# Side chains on a minibinder for a chemotaxis transducer

A phenylalanine sits amid a long, largely hydrophobic stretch of helical surface on the target, a methyl-accepting chemotaxis sensory transducer from Aquificales. What should a two-helix, 67-residue minibinder place against that ring and its surroundings?

Target sequence: MKHIEKINEIKKMVENIKKIAKQSNLLALNAAIEAARVGEMGKGFSVVAGEFRKLADDTNKIAAEIGIIVNELQQELEKLEEKCKEKDNI

Starting binder sequence: MSPSEAKLDQNERLLKRLLQLQLQGQDIVNEFRRMIRAGDFEPAKVQSLYDKLEDIGAQMQDVLNQA

Predicted starting complex, target first:
Amino acid sequence: MKHIEKINEIKKMVENIKKIAKQSNLLALNAAIEAARVGEMGKGFSVVAGEFRKLADDTNKIAAEIGIIVNELQQELEKLEEKCKEKDNI
Amino acid sequence: MSPSEAKLDQNERLLKRLLQLQLQGQDIVNEFRRMIRAGDFEPAKVQSLYDKLEDIGAQMQDVLNQA
Repeated sequence: MKHIEKINEIKKMVENIKKIAKQSNLLALNAAIEAARVGEMGKGFSVVAGEFRKLADDTNKIAAEIGIIVNELQQELEKLEEKCKEKDNI
Repeated sequence: MSPSEAKLDQNERLLKRLLQLQLQGQDIVNEFRRMIRAGDFEPAKVQSLYDKLEDIGAQMQDVLNQA
């Protein structure tokens, strides 16, 4: 049953990444605003921080999609275990 | 290796790399914010942080394109 342990580890990783991506999004937004307030020295960084924020949004979406795939795989493994148990009982 | 095992391993590798890049990006953004709050701007250091964050973004885009 090593697949179940790996599935659980990946699920935890998905949740951690979603949290980190949301933190990154907010952090980048705040940093872009702060950079704009300090004038010309911050303007270049403000633009790149905005791009990082968008990539954090995309990371959150991909992590959520992987979570769906992993849930489907878990359900398939549970069905296979159920079939095996039914065969042994008969 | 079964197709399901290969897909699981690939998704795990993708998540690990995205997490690593996200954390690196957070560190760079936090360093920049510390400089702002301290009022201690060095143009060469600001440019270095800019370049590092841009590079991390490019790496993240490459990983996201593989997903």

Every structure and verdict on binding here is predicted, and none is measured. Each round makes substitutions in the working design, the best binder so far, and is judged against it.

## L15W and Q26H

What happens when two positions on the binder's first helix take aromatic rings? Computed binding goes down sharply. Binder L15 ordinarily nestles among target M13, V14, I17, A63 and I66, while binder Q26 hydrogen-bonds to target S24 and the backbone of I20. The variant cannot be placed reliably. Tryptophan may be too bulky, but either substitution could be responsible.

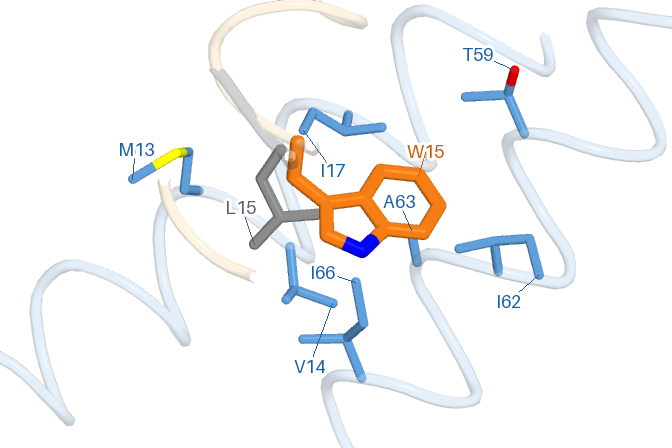
L15W is laid onto the earlier pose near target M13, V14, I17 and I66, with the old side chain gray, the new orange and the target blue. Each close-up shows one of several predicted models, with close polar atoms joined by dashes; the text follows the consensus of the predictions, so the two can differ.

## G25L

How does leucine fare in place of a first-helix glycine? It scores far below the working design. Binder G25 only grazes target F52, and with leucine there no dependable complex emerges. The absence of a side chain probably lets the helix lie close to the ring.

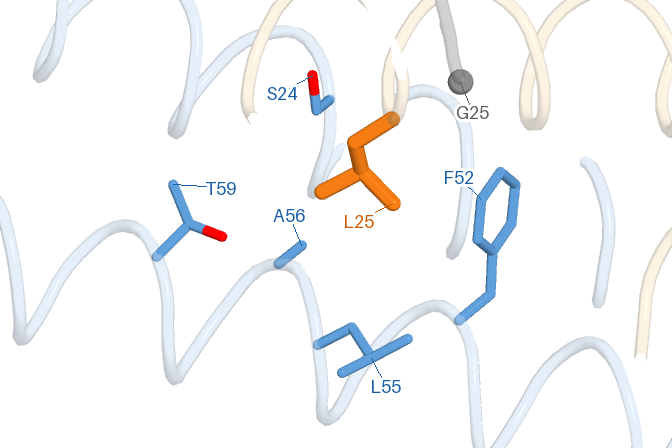
G25L is shown with target S24, F52, L55, A56 and T59.

## Q22I and F41Y

What follows from an isoleucine in the first helix and a tyrosine in the loop? The pair is predicted to improve binding greatly, and both enter the working design. Binder Q22 hydrogen-bonds to target S24 and T59; isoleucine trades those bonds for packing against target I20, S24, F52, L55 and T59. Binder position 41 shifts from target V38 and M41 to M41 and F45.

Elsewhere, binder S4 gains a hydrogen bond to target E76, while binder L19, L23 and Q26 lose contacts with target I20. Burying nonpolar surface around target F52 plausibly drives the gain, though neither substitution is tested alone.

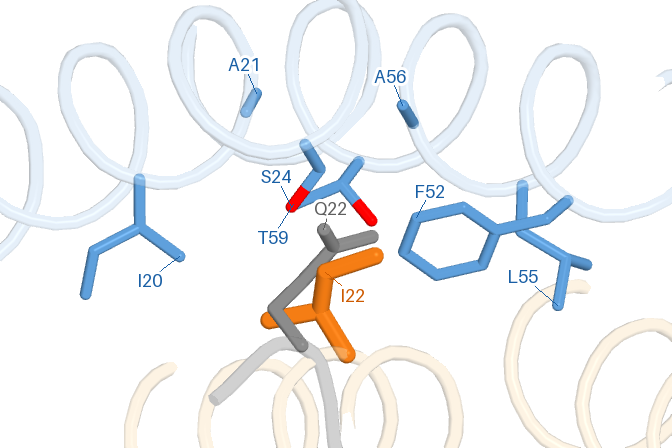
Q22I appears among target I20, S24, F52, L55 and T59.

## L18R and F32V

Suppose the first helix gains a charge and loses a ring: what then? The combination is predicted to be very harmful. Binder L18 rests on target I17, T59, I62 and A63, and binder F32 on target F45, but the variant has no trustworthy placement. A buried arginine, a valine too short to reach, or both could explain it.

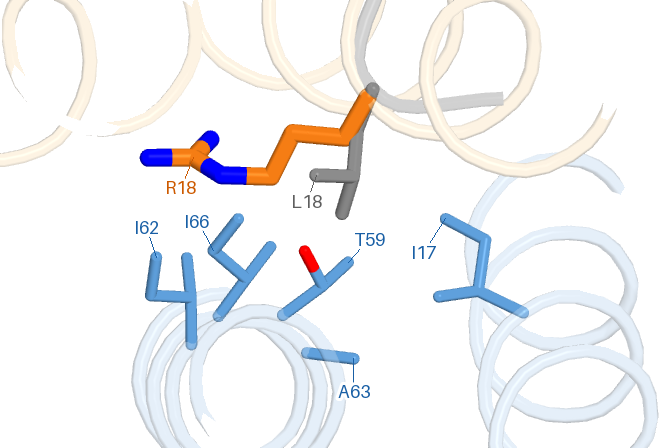
L18R is drawn beside target I17, T59, I62 and A63.

## L8F

What does a larger hydrophobic residue do early in the first helix? Computed binding falls steeply. Binder L8 meets target I7, I10, V70 and L73. Phenylalanine adds target H3, K6 and L77 but leaves V70, and binder S4 loses its hydrogen bond to target E76. The ring may nudge this end of the helix out of position, touching more while fitting less well.

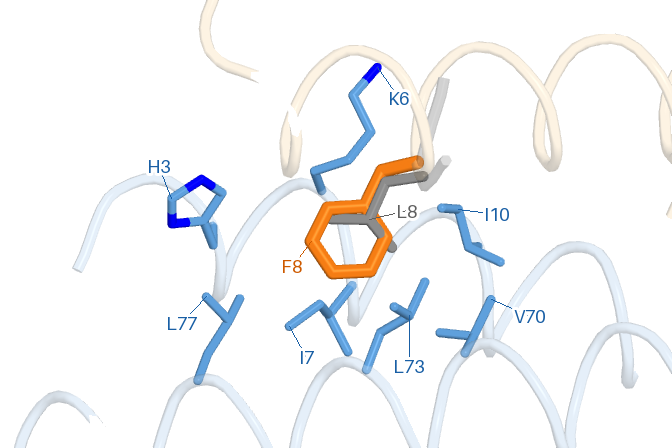
L8F is shown with target H3, K6, I7, I10, V70, L73 and L77.

## L15K and E54R

How does a new positive charge on each helix play out? The variant is far inferior by the score and has no credible bound arrangement. Binder L15 lies against target M13, V14, I17 and I66, whereas binder E54 merely brushes target E51. Stripping water from a lysine in that oily patch is the likelier cost, although the effects are not separated.

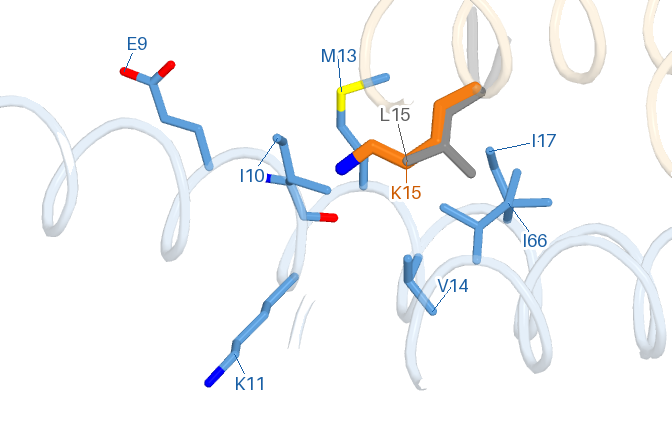
L15K is overlaid on the earlier pose beside target M13, V14, I17 and I66.

## I22S and F32Y

What if two hydrophobic positions acquire hydroxyl groups? This is predicted to impair binding severely. Binder I22 covers the patch around target F52, and binder F32 leans on target F45; the variant's placement is too uncertain to read. Serine probably leaves the patch underfilled, and tyrosine may add a penalty of its own.

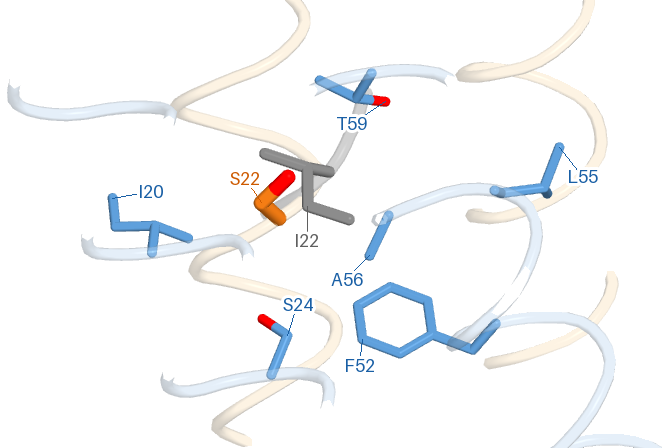
I22S appears with target I20, S24, F52, L55 and T59.

## E54K and L64E

What comes of rearranging charges on the second helix? Computed binding goes up, and both substitutions are carried forward. Where binder E54 hardly reaches target E51, lysine packs against it. Binder E64 keeps the leucine's contact with target I62 and forms a salt bridge to target K61, though it also sits against the like-charged E65. Binder Y50 picks up target V48. Better charge matching is a reasonable explanation, with each substitution's share unknown.

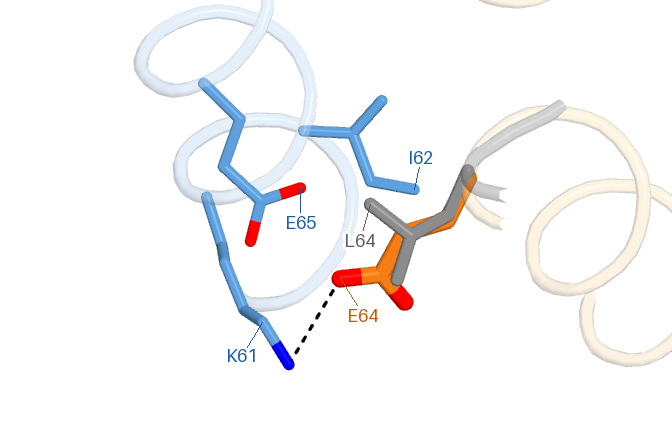
L64E is drawn with target K61, I62 and E65.

## Q26V

Does it matter if this first-helix glutamine becomes valine? The substitution is predicted to be harmless, but it brings no clear gain, so glutamine stays. Valine retains contact with target L27 and F52 while giving up the hydrogen bond to target S24. That bond seems to offer little net benefit, perhaps because water can replace it.

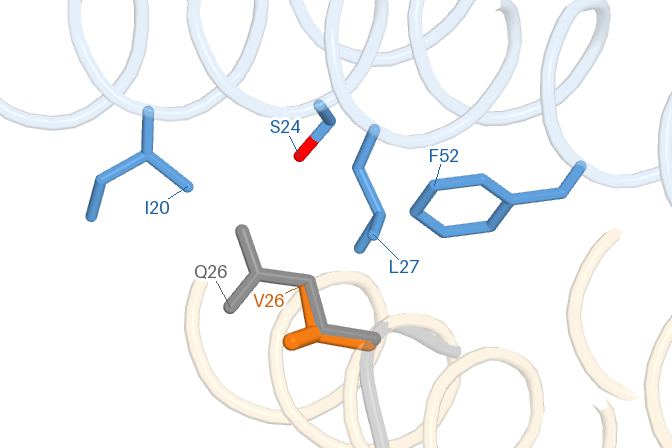
Q26V is shown near target I20, S24, L27 and F52.

## L15F

How does phenylalanine compare with leucine at binder position 15? It scores far lower. Leucine fits among target M13, V14, I17 and I66, while the variant finds no convincing seat on the target. Since this substitution stands alone and remains hydrophobic, the site appears to select for size and shape.

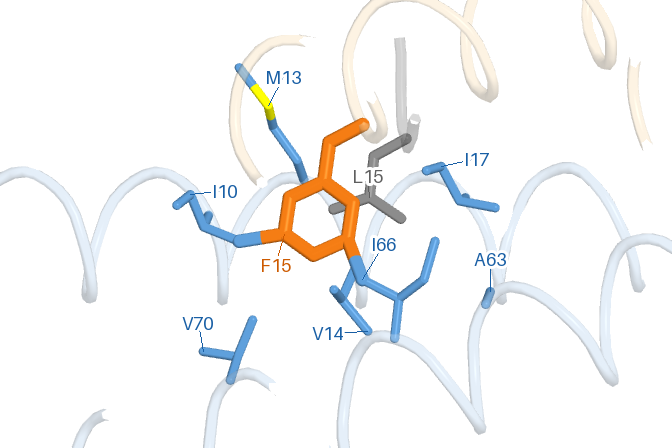
L15F appears among target M13, V14, I17 and I66.

## L8T and Q26S

What do two small polar side chains do on the first helix? Computed binding drops a long way. At binder position 8, threonine keeps target K6 and I10 but loses I7, V70 and L73, and nearby binder S4 lets go of target E76 and L77. Binder S26 still hydrogen-bonds to target S24 but no longer reaches L27 or F52. Lost nonpolar packing at either position could account for the drop.

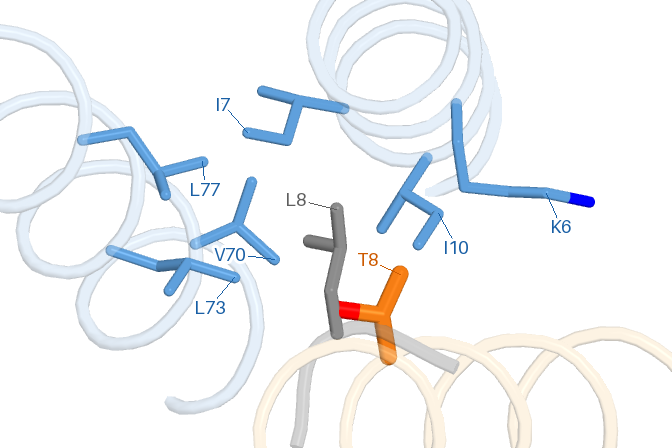
L8T is drawn with target K6, I7, I10, V70 and L73.

## M60W

And what of tryptophan on the second helix? It is predicted to be strongly harmful. Binder M60 touches target L55, and tryptophan extends to D58 and I62 as well. Meanwhile binder L18, on the other helix, loses target I17, T59 and A63. The large ring may act as a wedge, making its contacts at its neighbor's expense.

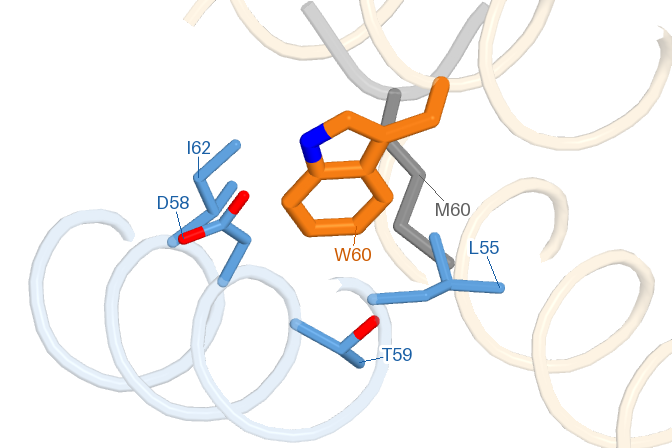
M60W is shown beside target L55, D58, T59 and I62.

## F32M

What happens when a flexible chain replaces the ring late in the first helix? The variant is superior by the score and becomes the working design. Methionine keeps target F45 and V48 and adds A31. Binder M35, V46 and L49 gain contacts with target F45, G44 and V48, respectively, although binder I22 loses target L55 and binder Y50 loses target V48. Methionine's flexibility may let this end of both helices settle closer.

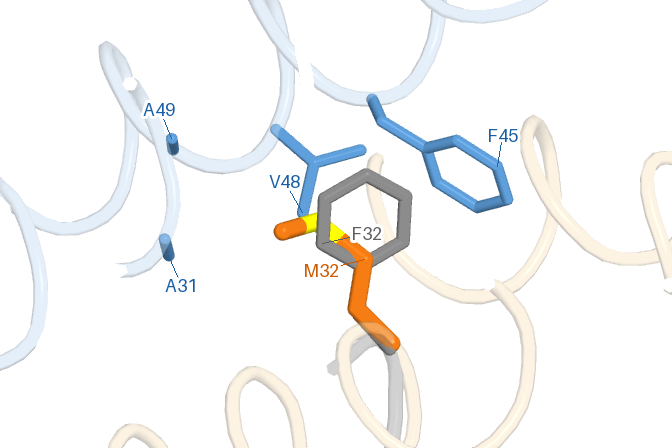
F32M appears with target A31, F45, V48 and A49.

## Y41T

How does the loop respond to threonine in place of tyrosine? Computed binding is about level, and the working design keeps tyrosine. Threonine loses target V38 but still touches M41 and F45, suggesting that an aromatic ring is optional here.

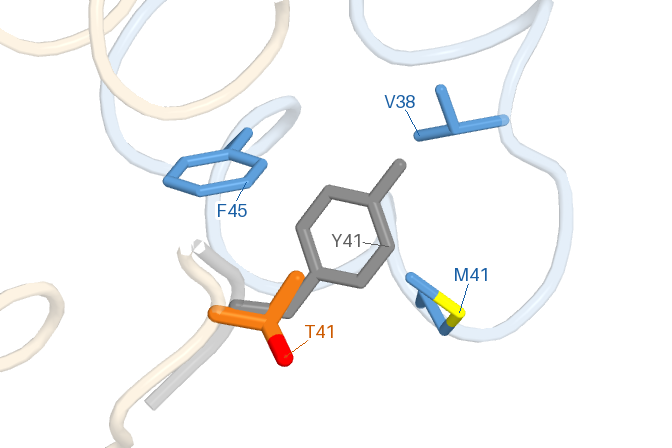
Y41T is drawn near target V38, M41 and F45.

## N11I and L18H

What if one first-helix position becomes less polar and another more so? The pair scores below the working design. Binder position 11 moves from target I66 to I10 and V70. Binder H18 keeps target I62 but lacks leucine's contacts with I17, T59 and A63, and binder E64 loses its salt bridge to target K61. Thinner packing at position 18 is a plausible cause, though it is not isolated.

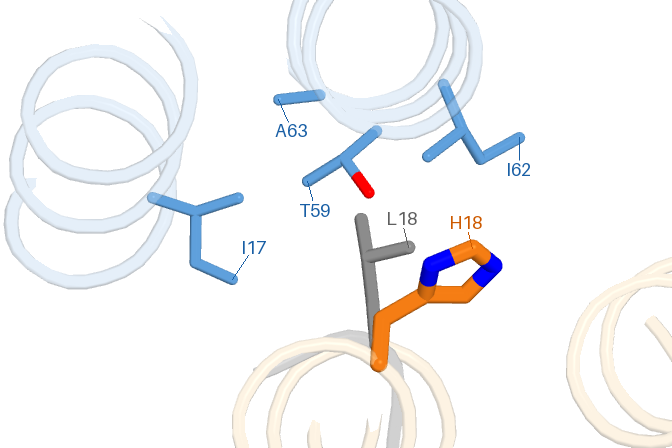
L18H is shown with target I17, T59, I62 and A63.

## N11D and L15E

How do two acidic residues fare a helical turn apart? They are predicted to impair binding heavily, leaving no reliable model of the complex. Binder N11 ordinarily touches target I66, part of the hydrophobic patch around binder L15. Carboxylates would probably be costly to bury there and might also repel each other.

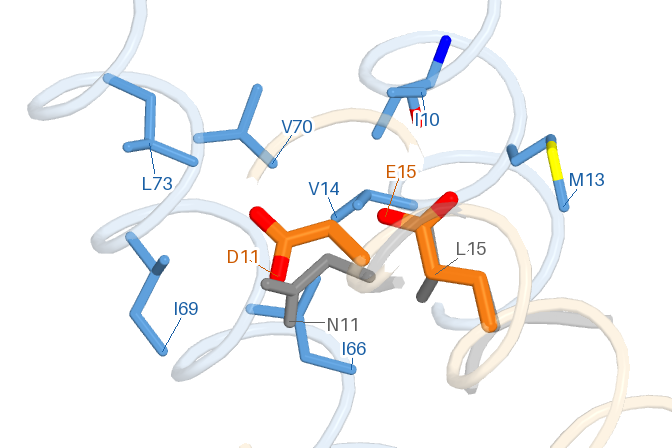
L15E and N11D are laid onto the earlier pose near target I10, M13, V14, I66 and V70.

## What the target wants from a binder

The best design overall comes from the F32M round. It carries Q22I, F32M, F41Y, E54K and L64E, scores far above the start and has a confidently predicted interface.

Its sequence: MSPSEAKLDQNERLLKRLLQLILQGQDIVNEMRRMIRAGDYEPAKVQSLYDKLKDIGAQMQDVENQA

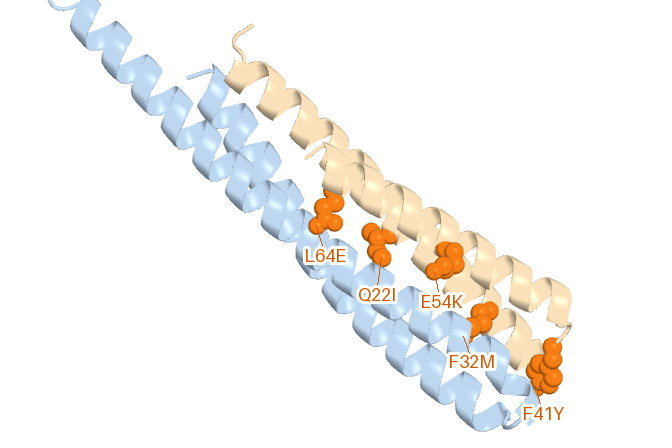
The whole final complex shows the target in pale blue, the binder in pale orange and the side chains that differ from the start as orange spheres.

The predictions favor a stripe of medium-sized hydrophobic side chains along the binder's first helix. Leucine suits position 8, against target I7, I10, V70 and L73, and position 15, against target M13, V14, I17 and I66. Methionine suits position 32, beside target F45. Binder L18 and I22 continue the stripe, though their support comes from paired substitutions, and binder G25 appears to leave room for target F52.

On the second helix, the predictions favor binder K54 and E64 together, facing the opposite charges of target E51 and K61. Binder positions 26 and 41 allow some latitude, accepting valine and threonine, respectively. The computed results argue against added bulk at binder positions 8, 15, 25 and 60 and, less directly, against charged or small polar residues in the hydrophobic stripe.